# A nanobody against the tryptophan and arginine patch of a TlpA reductase

The surface covered by this nanobody was made mostly of loops: an exposed tryptophan beside a cysteine-proline-proline stretch, a neighbouring patch of small and nonpolar residues, and several arginines. It belongs to a TlpA family protein disulfide reductase from Acetobacteraceae.

Target sequence: MAAARTLEPVEPKPLPPLRFTDAEGKPYDLGAFPGQMLLINLWATWCPPCVKEMPSLERAQDALKDEGWTVLPLSSDRGGREKVEPFYKRIGLKSLGIWLDPQNTVARALGARGLPTTIVVDRQQREVARLEGEAEWDSSSMLEALRKLGG

Starting nanobody: EVQLVESGGGLVQPGGSLRLSCAASGFSFSDDYSIGWVRRAPGKGEELVARYYLGSGSTSYADSVKGRFTISADISKNTAYLQMNSLRVEDTAVYYCAKGFSVDGTSVESFDYWGQGTLVTVSS

The structures, and every verdict on stronger, weaker or unchanged binding, came from computation rather than experiment. Numbering runs sequentially along each chain and follows no antibody scheme.

At the start, the binder's CDR3 made most of the contacts, reaching target W46, C47, R78, N104, A107, R108 and the loop from R113 to L115. CDR1 rested against target R113. Each step made one substitution in the template, meaning the best design up to that point.

## 1. S107T

The predicted effect of S107T in CDR3 was strongly negative. Binder S107 had rested against target W46, and with threonine the nanobody could not be placed reliably. Threonine keeps the hydroxyl but adds a methyl group, which may have crowded the tryptophan or strained the loop.

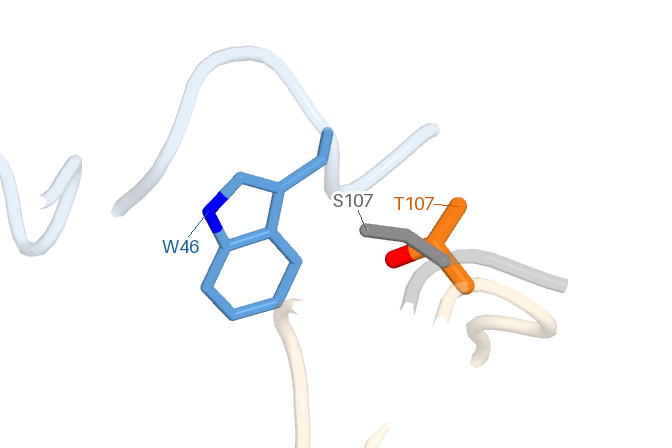
S107T laid onto the earlier design's pose, with the old side chain in gray, the new one in orange and target W46 in blue. In every panel, a dashed line is a polar contact in that particular model; the text follows the consensus of the predictions, so the two can differ.

## 2. D32F

D32F in CDR1 was expected to hurt badly. Binder D32 had lain against target R113, whereas the variant had no dependable binding orientation. Aromatic rings can stack on arginine, but this site may have lacked the room or the angle for it.

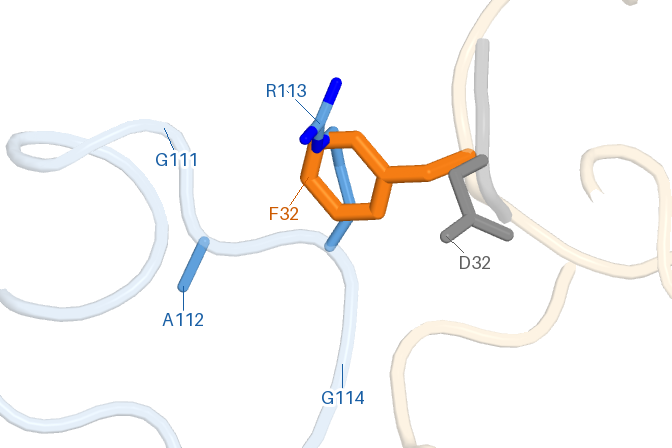
D32F laid onto the earlier design's pose, with target G111, A112, R113 and G114.

## 3. F101I

F101I brought a large predicted loss. Binder F101, in CDR3, had nestled among target W46, N104, A107, G114 and L115, and no trustworthy complex emerged with isoleucine. Both residues are hydrophobic, so the ring's reach and flat shape probably mattered.

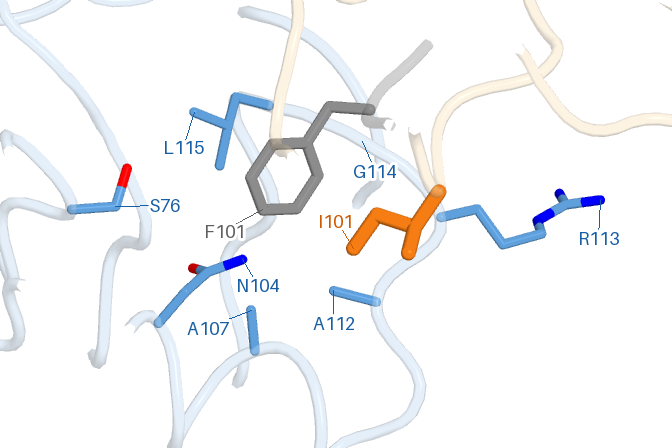
F101I with target S76, N104, A107 and the stretch from A112 to L115.

## 4. D104V

With D104V in CDR3, the nanobody was less likely to bind, by the model. Binder D104 had only grazed target P48, yet the valine variant's placement was uncertain. So slight a contact does not explain the loss.

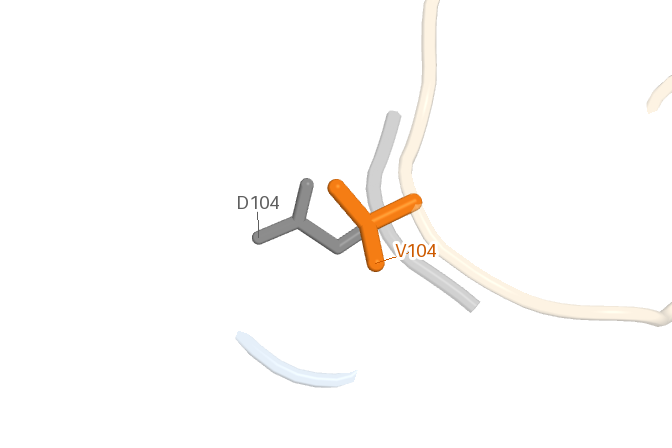
D104V, with no target residue close enough to be drawn.

## 5. G100E

G100E in CDR3 had a strongly negative predicted effect. Binder G100 had hardly brushed target R113, and glutamate left the binding geometry unresolved. An acid near an arginine looks attractive, but the loop may have needed glycine's small size or backbone freedom next to binder F101.

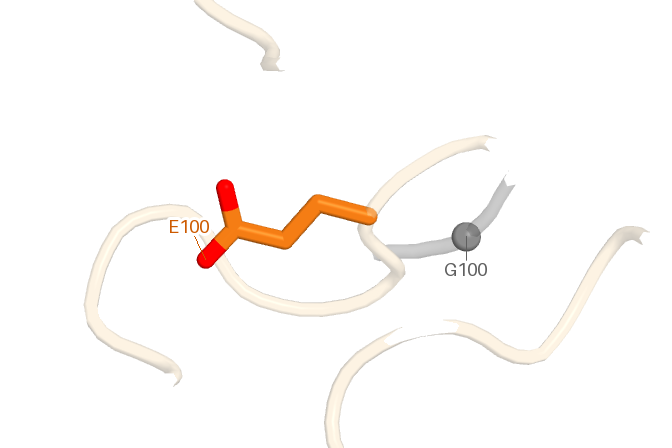
G100E, with no target residue within drawing distance.

## 6. S102D

S102D left predicted binding essentially unchanged, and it was not carried forward. Binder S102, in CDR3, had formed a backbone-to-backbone hydrogen bond with target R113. Aspartate kept it, as might be expected of a bond that uses no side-chain atoms. Binder Y113 also gained a hydrogen bond to target R108, without evident benefit.

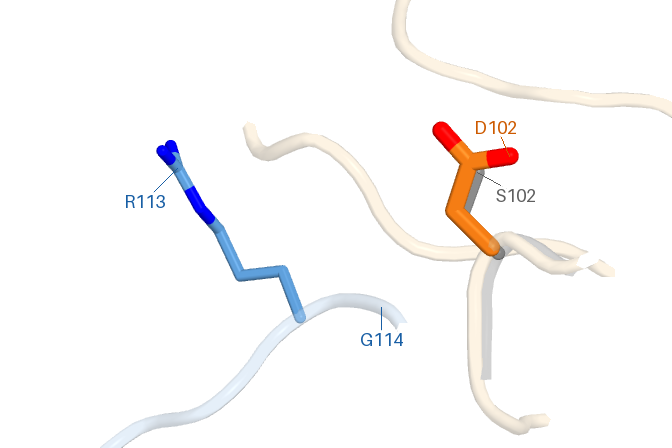
S102D with target R113 and G114.

## 7. E109M

A large predicted loss followed E109M in CDR3. Binder E109 had leaned on target W46, hydrogen-bonded to it, and used its backbone to bond with target R78, although it sat near the similarly charged target D77. The methionine variant could not be positioned with confidence. Losing the polar bond to the tryptophan plausibly cost more than relieving the repulsion returned.

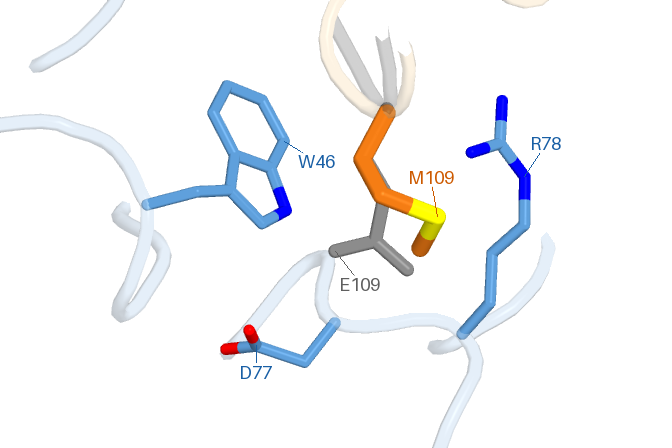
E109M laid onto the earlier design's pose, with target W46, D77 and R78.

## 8. D32K

D32K in CDR1 was expected to help, and this variant became the template. Like the aspartate, binder K32 lay against target R113, now bringing two positive charges close together. Elsewhere, binder V103 gained contact with target P49. Charge pairing does not explain the result, but the slim, flexible lysine may have let the loops settle better.

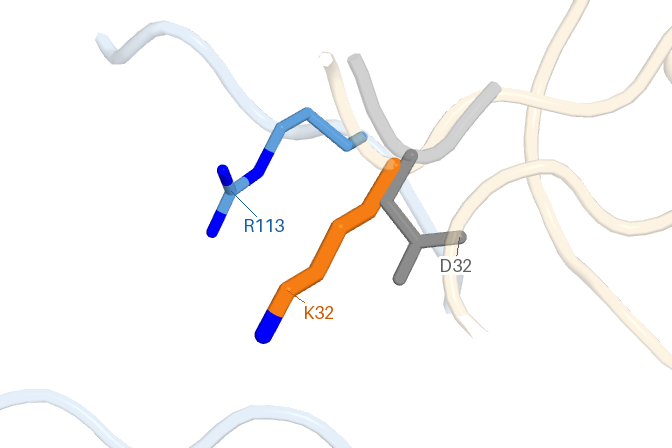
D32K with target R113.

## 9. V103L

By the model, V103L made the nanobody far less likely to bind. In the new template, binder V103 in CDR3 had fitted against target C47, P49 and L115. Leucine gave no reliable arrangement, suggesting that this nonpolar spot suited a short, beta-branched side chain better than a longer one.

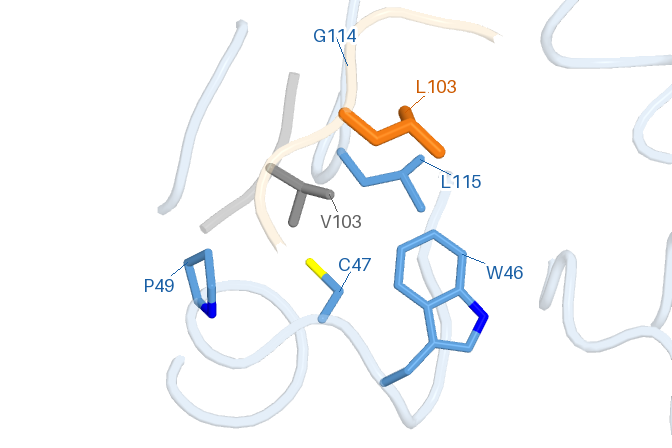
V103L with target W46, C47, P49, G114 and L115.

## 10. K32Y

The predicted effect of K32Y was sharply negative. Binder K32 had touched target R113 despite their shared charge, while the tyrosine variant found no convincing position on the target. As with phenylalanine, a rigid ring seemed a poor fit for this part of CDR1.

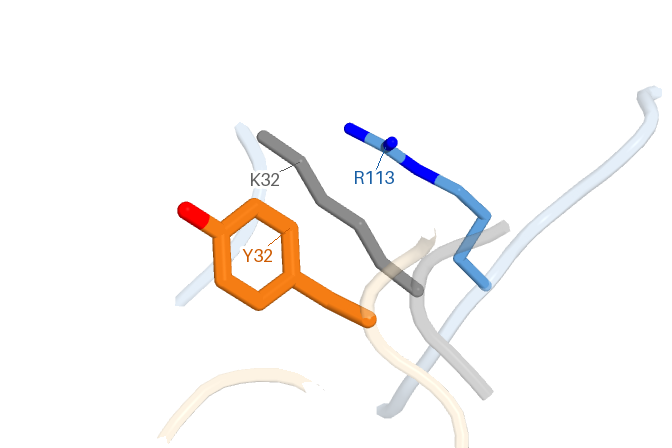
K32Y with target R113.

## 11. S110Y

S110Y in CDR3 was expected to hurt severely. Binder S110 had sat against target W46, and with tyrosine the complex was too uncertain to interpret. Binder F101, S107 and E109 also contacted that tryptophan, probably leaving little space for another ring.

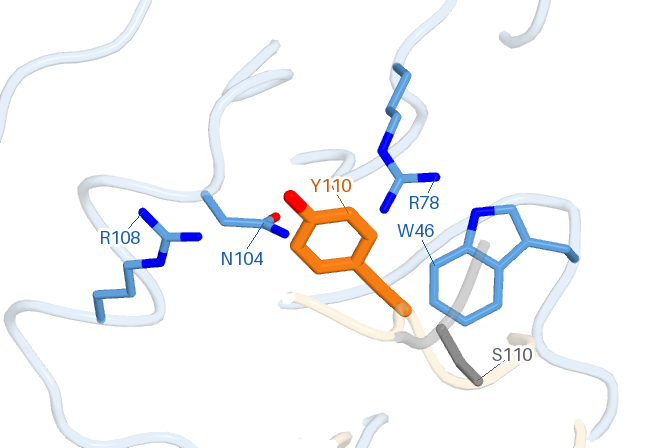
S110Y laid onto the earlier design's pose, with target W46, R78, N104 and R108.

## 12. S102G

S102G produced a large predicted loss. In this template, the backbone of binder S102 had hydrogen-bonded to the backbones of target R113 and L115, but the glycine variant had no credible placement. Since aspartate had been tolerated earlier, the likelier problem was excess flexibility in CDR3 rather than the missing hydroxyl.

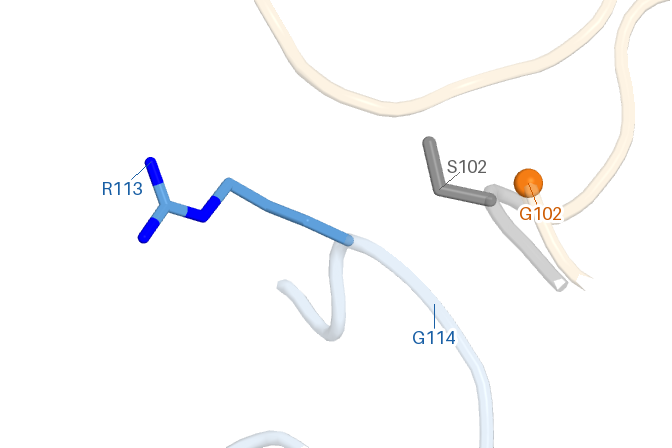
S102G with target R113 and G114.

## 13. G105S

G105S produced a large predicted gain and joined D32K in the template. Binder G105, in CDR3, had made no consistent target contact, whereas serine hydrogen-bonded to the backbone of target W46. Binder D31 also gained a salt bridge with target R113, while binder F101 lost contact with target A112 and binder V103 with target P49. The new polar bonds, perhaps with a stiffer loop, apparently outweighed the lost packing.

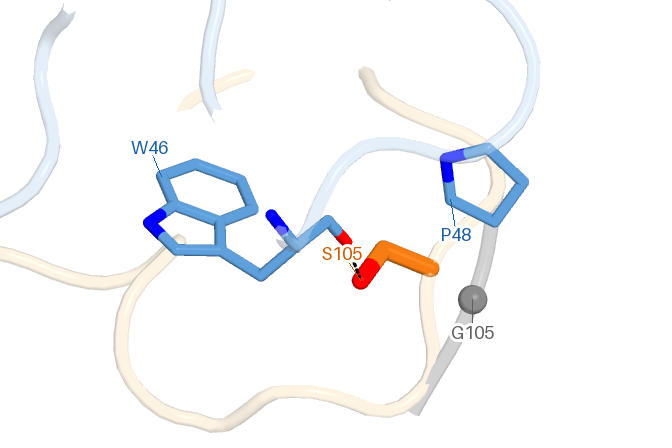
G105S with target W46 and P48.

## 14. Y33H

For Y33H in CDR1, the predicted effect was negative. Histidine stayed against target R113, as tyrosine had, but the salt bridge from binder D31 to that arginine disappeared. Binder D112 gained a salt bridge with target R78 and a hydrogen bond to target N104, evidently without compensating. The larger ring may have helped hold the arginine in place.

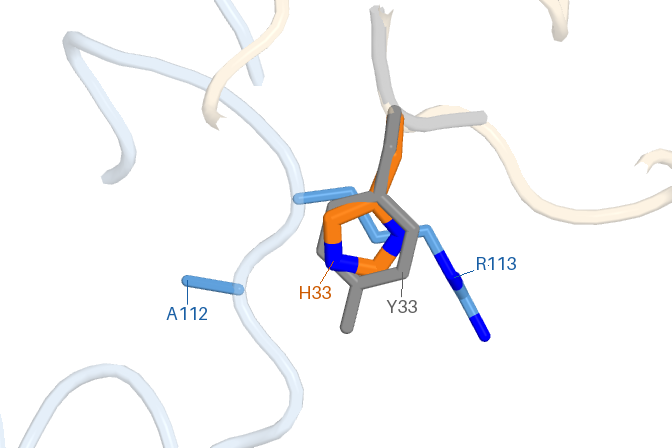
Y33H with target A112 and R113.

## 15. K32W

K32W left the nanobody much less likely to bind, by the model. Binder K32 had rested on target R113, but tryptophan kept no lasting target contact, and binder D31 lost its salt bridge. Every aromatic residue tried here had now fared poorly, pointing to a limit on bulk or shape.

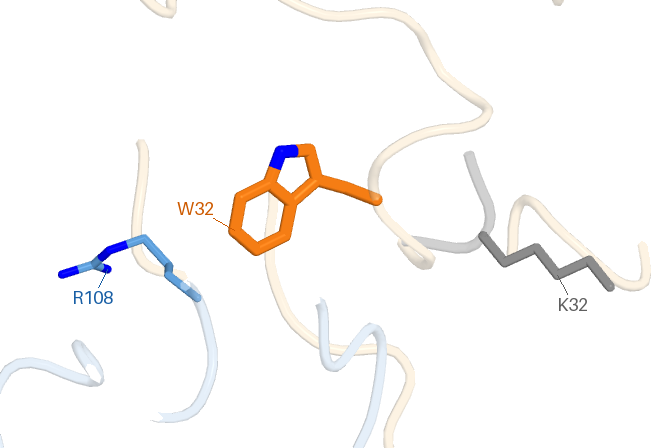
K32W with the old binder laid onto the new pose, showing target R108.

## 16. Y33P

Y33P was expected to hurt greatly. Proline gave up the tyrosine's contact with target R113, and binder D31 and K32 lost theirs too. Binder S102 also lost its backbone bond to target L115. New contacts from binder V103 to target P49 and from the backbone of binder D112 to target R108 did not offset this. Proline probably distorted CDR1 as well as removing the aromatic surface.

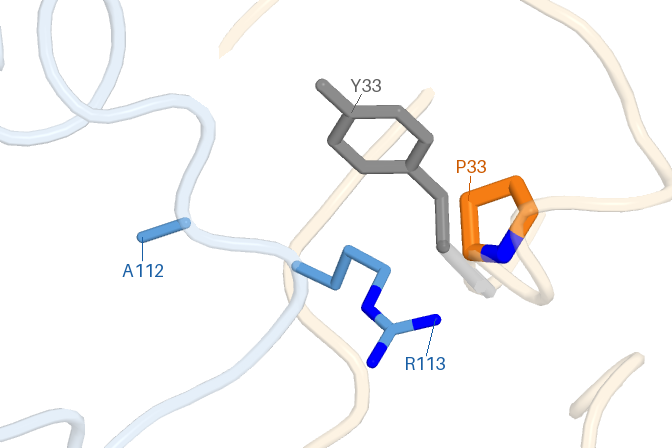
Y33P with target A112 and R113.

## 17. F101S

F101S caused a heavy predicted loss. Where binder F101 had touched target W46, N104, A107, G114 and L115, serine reached only G114. Binder D31 lost its salt bridge, although binder D112 gained a hydrogen bond to target N104. Together with the isoleucine result, this suggested that the site needed a large, flat, nonpolar group.

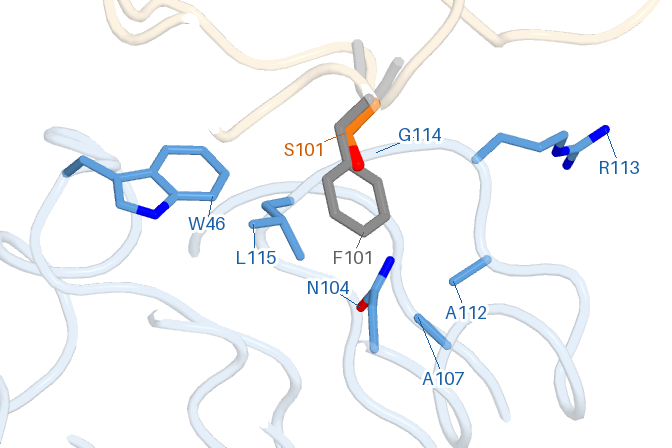
F101S with target W46, N104, A107 and the stretch from A112 to L115.

## The best design and what the target wants

The best design carried D32K and G105S. It was predicted to bind far better than the start, and its modelled interface was moderately confident.

Final nanobody: EVQLVESGGGLVQPGGSLRLSCAASGFSFSDKYSIGWVRRAPGKGEELVARYYLGSGSTSYADSVKGRFTISADISKNTAYLQMNSLRVEDTAVYYCAKGFSVDSTSVESFDYWGQGTLVTVSS

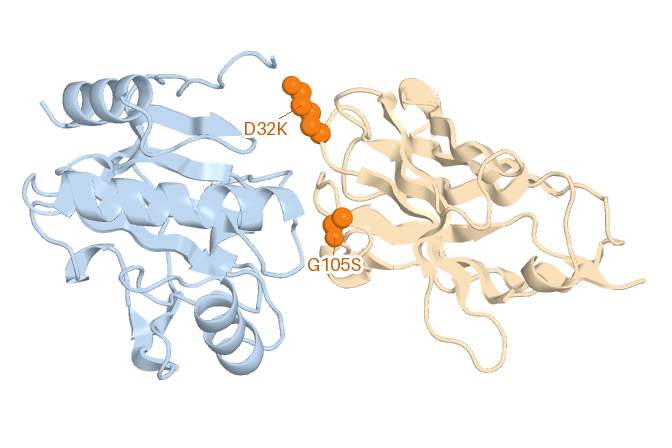
The whole final complex, with the target in pale blue, the binder in pale orange and the side chains from D32K and G105S as orange spheres.

The predictions favored a CDR3 fitted closely around target W46 and the loop from R113 to L115. On the binder, that meant phenylalanine at 101, compact valine at 103, serine at 105 to bond with the target backbone, small serines at 107 and 110, and a hydrogen-bonding glutamate at 109. Position 102 paired through its backbone and accepted serine or aspartate. Glycine at 100 and aspartate at 104 were also preferred to the replacements tried.

Around target R113, the predictions favored a CDR1 with a salt-bridging aspartate at 31, flexible lysine at 32 and tyrosine at 33. They argued against aromatic rings at 32, histidine or proline at 33, smaller residues at 101, glycine at 102, methionine at 109, and added bulk at 103, 107 or 110.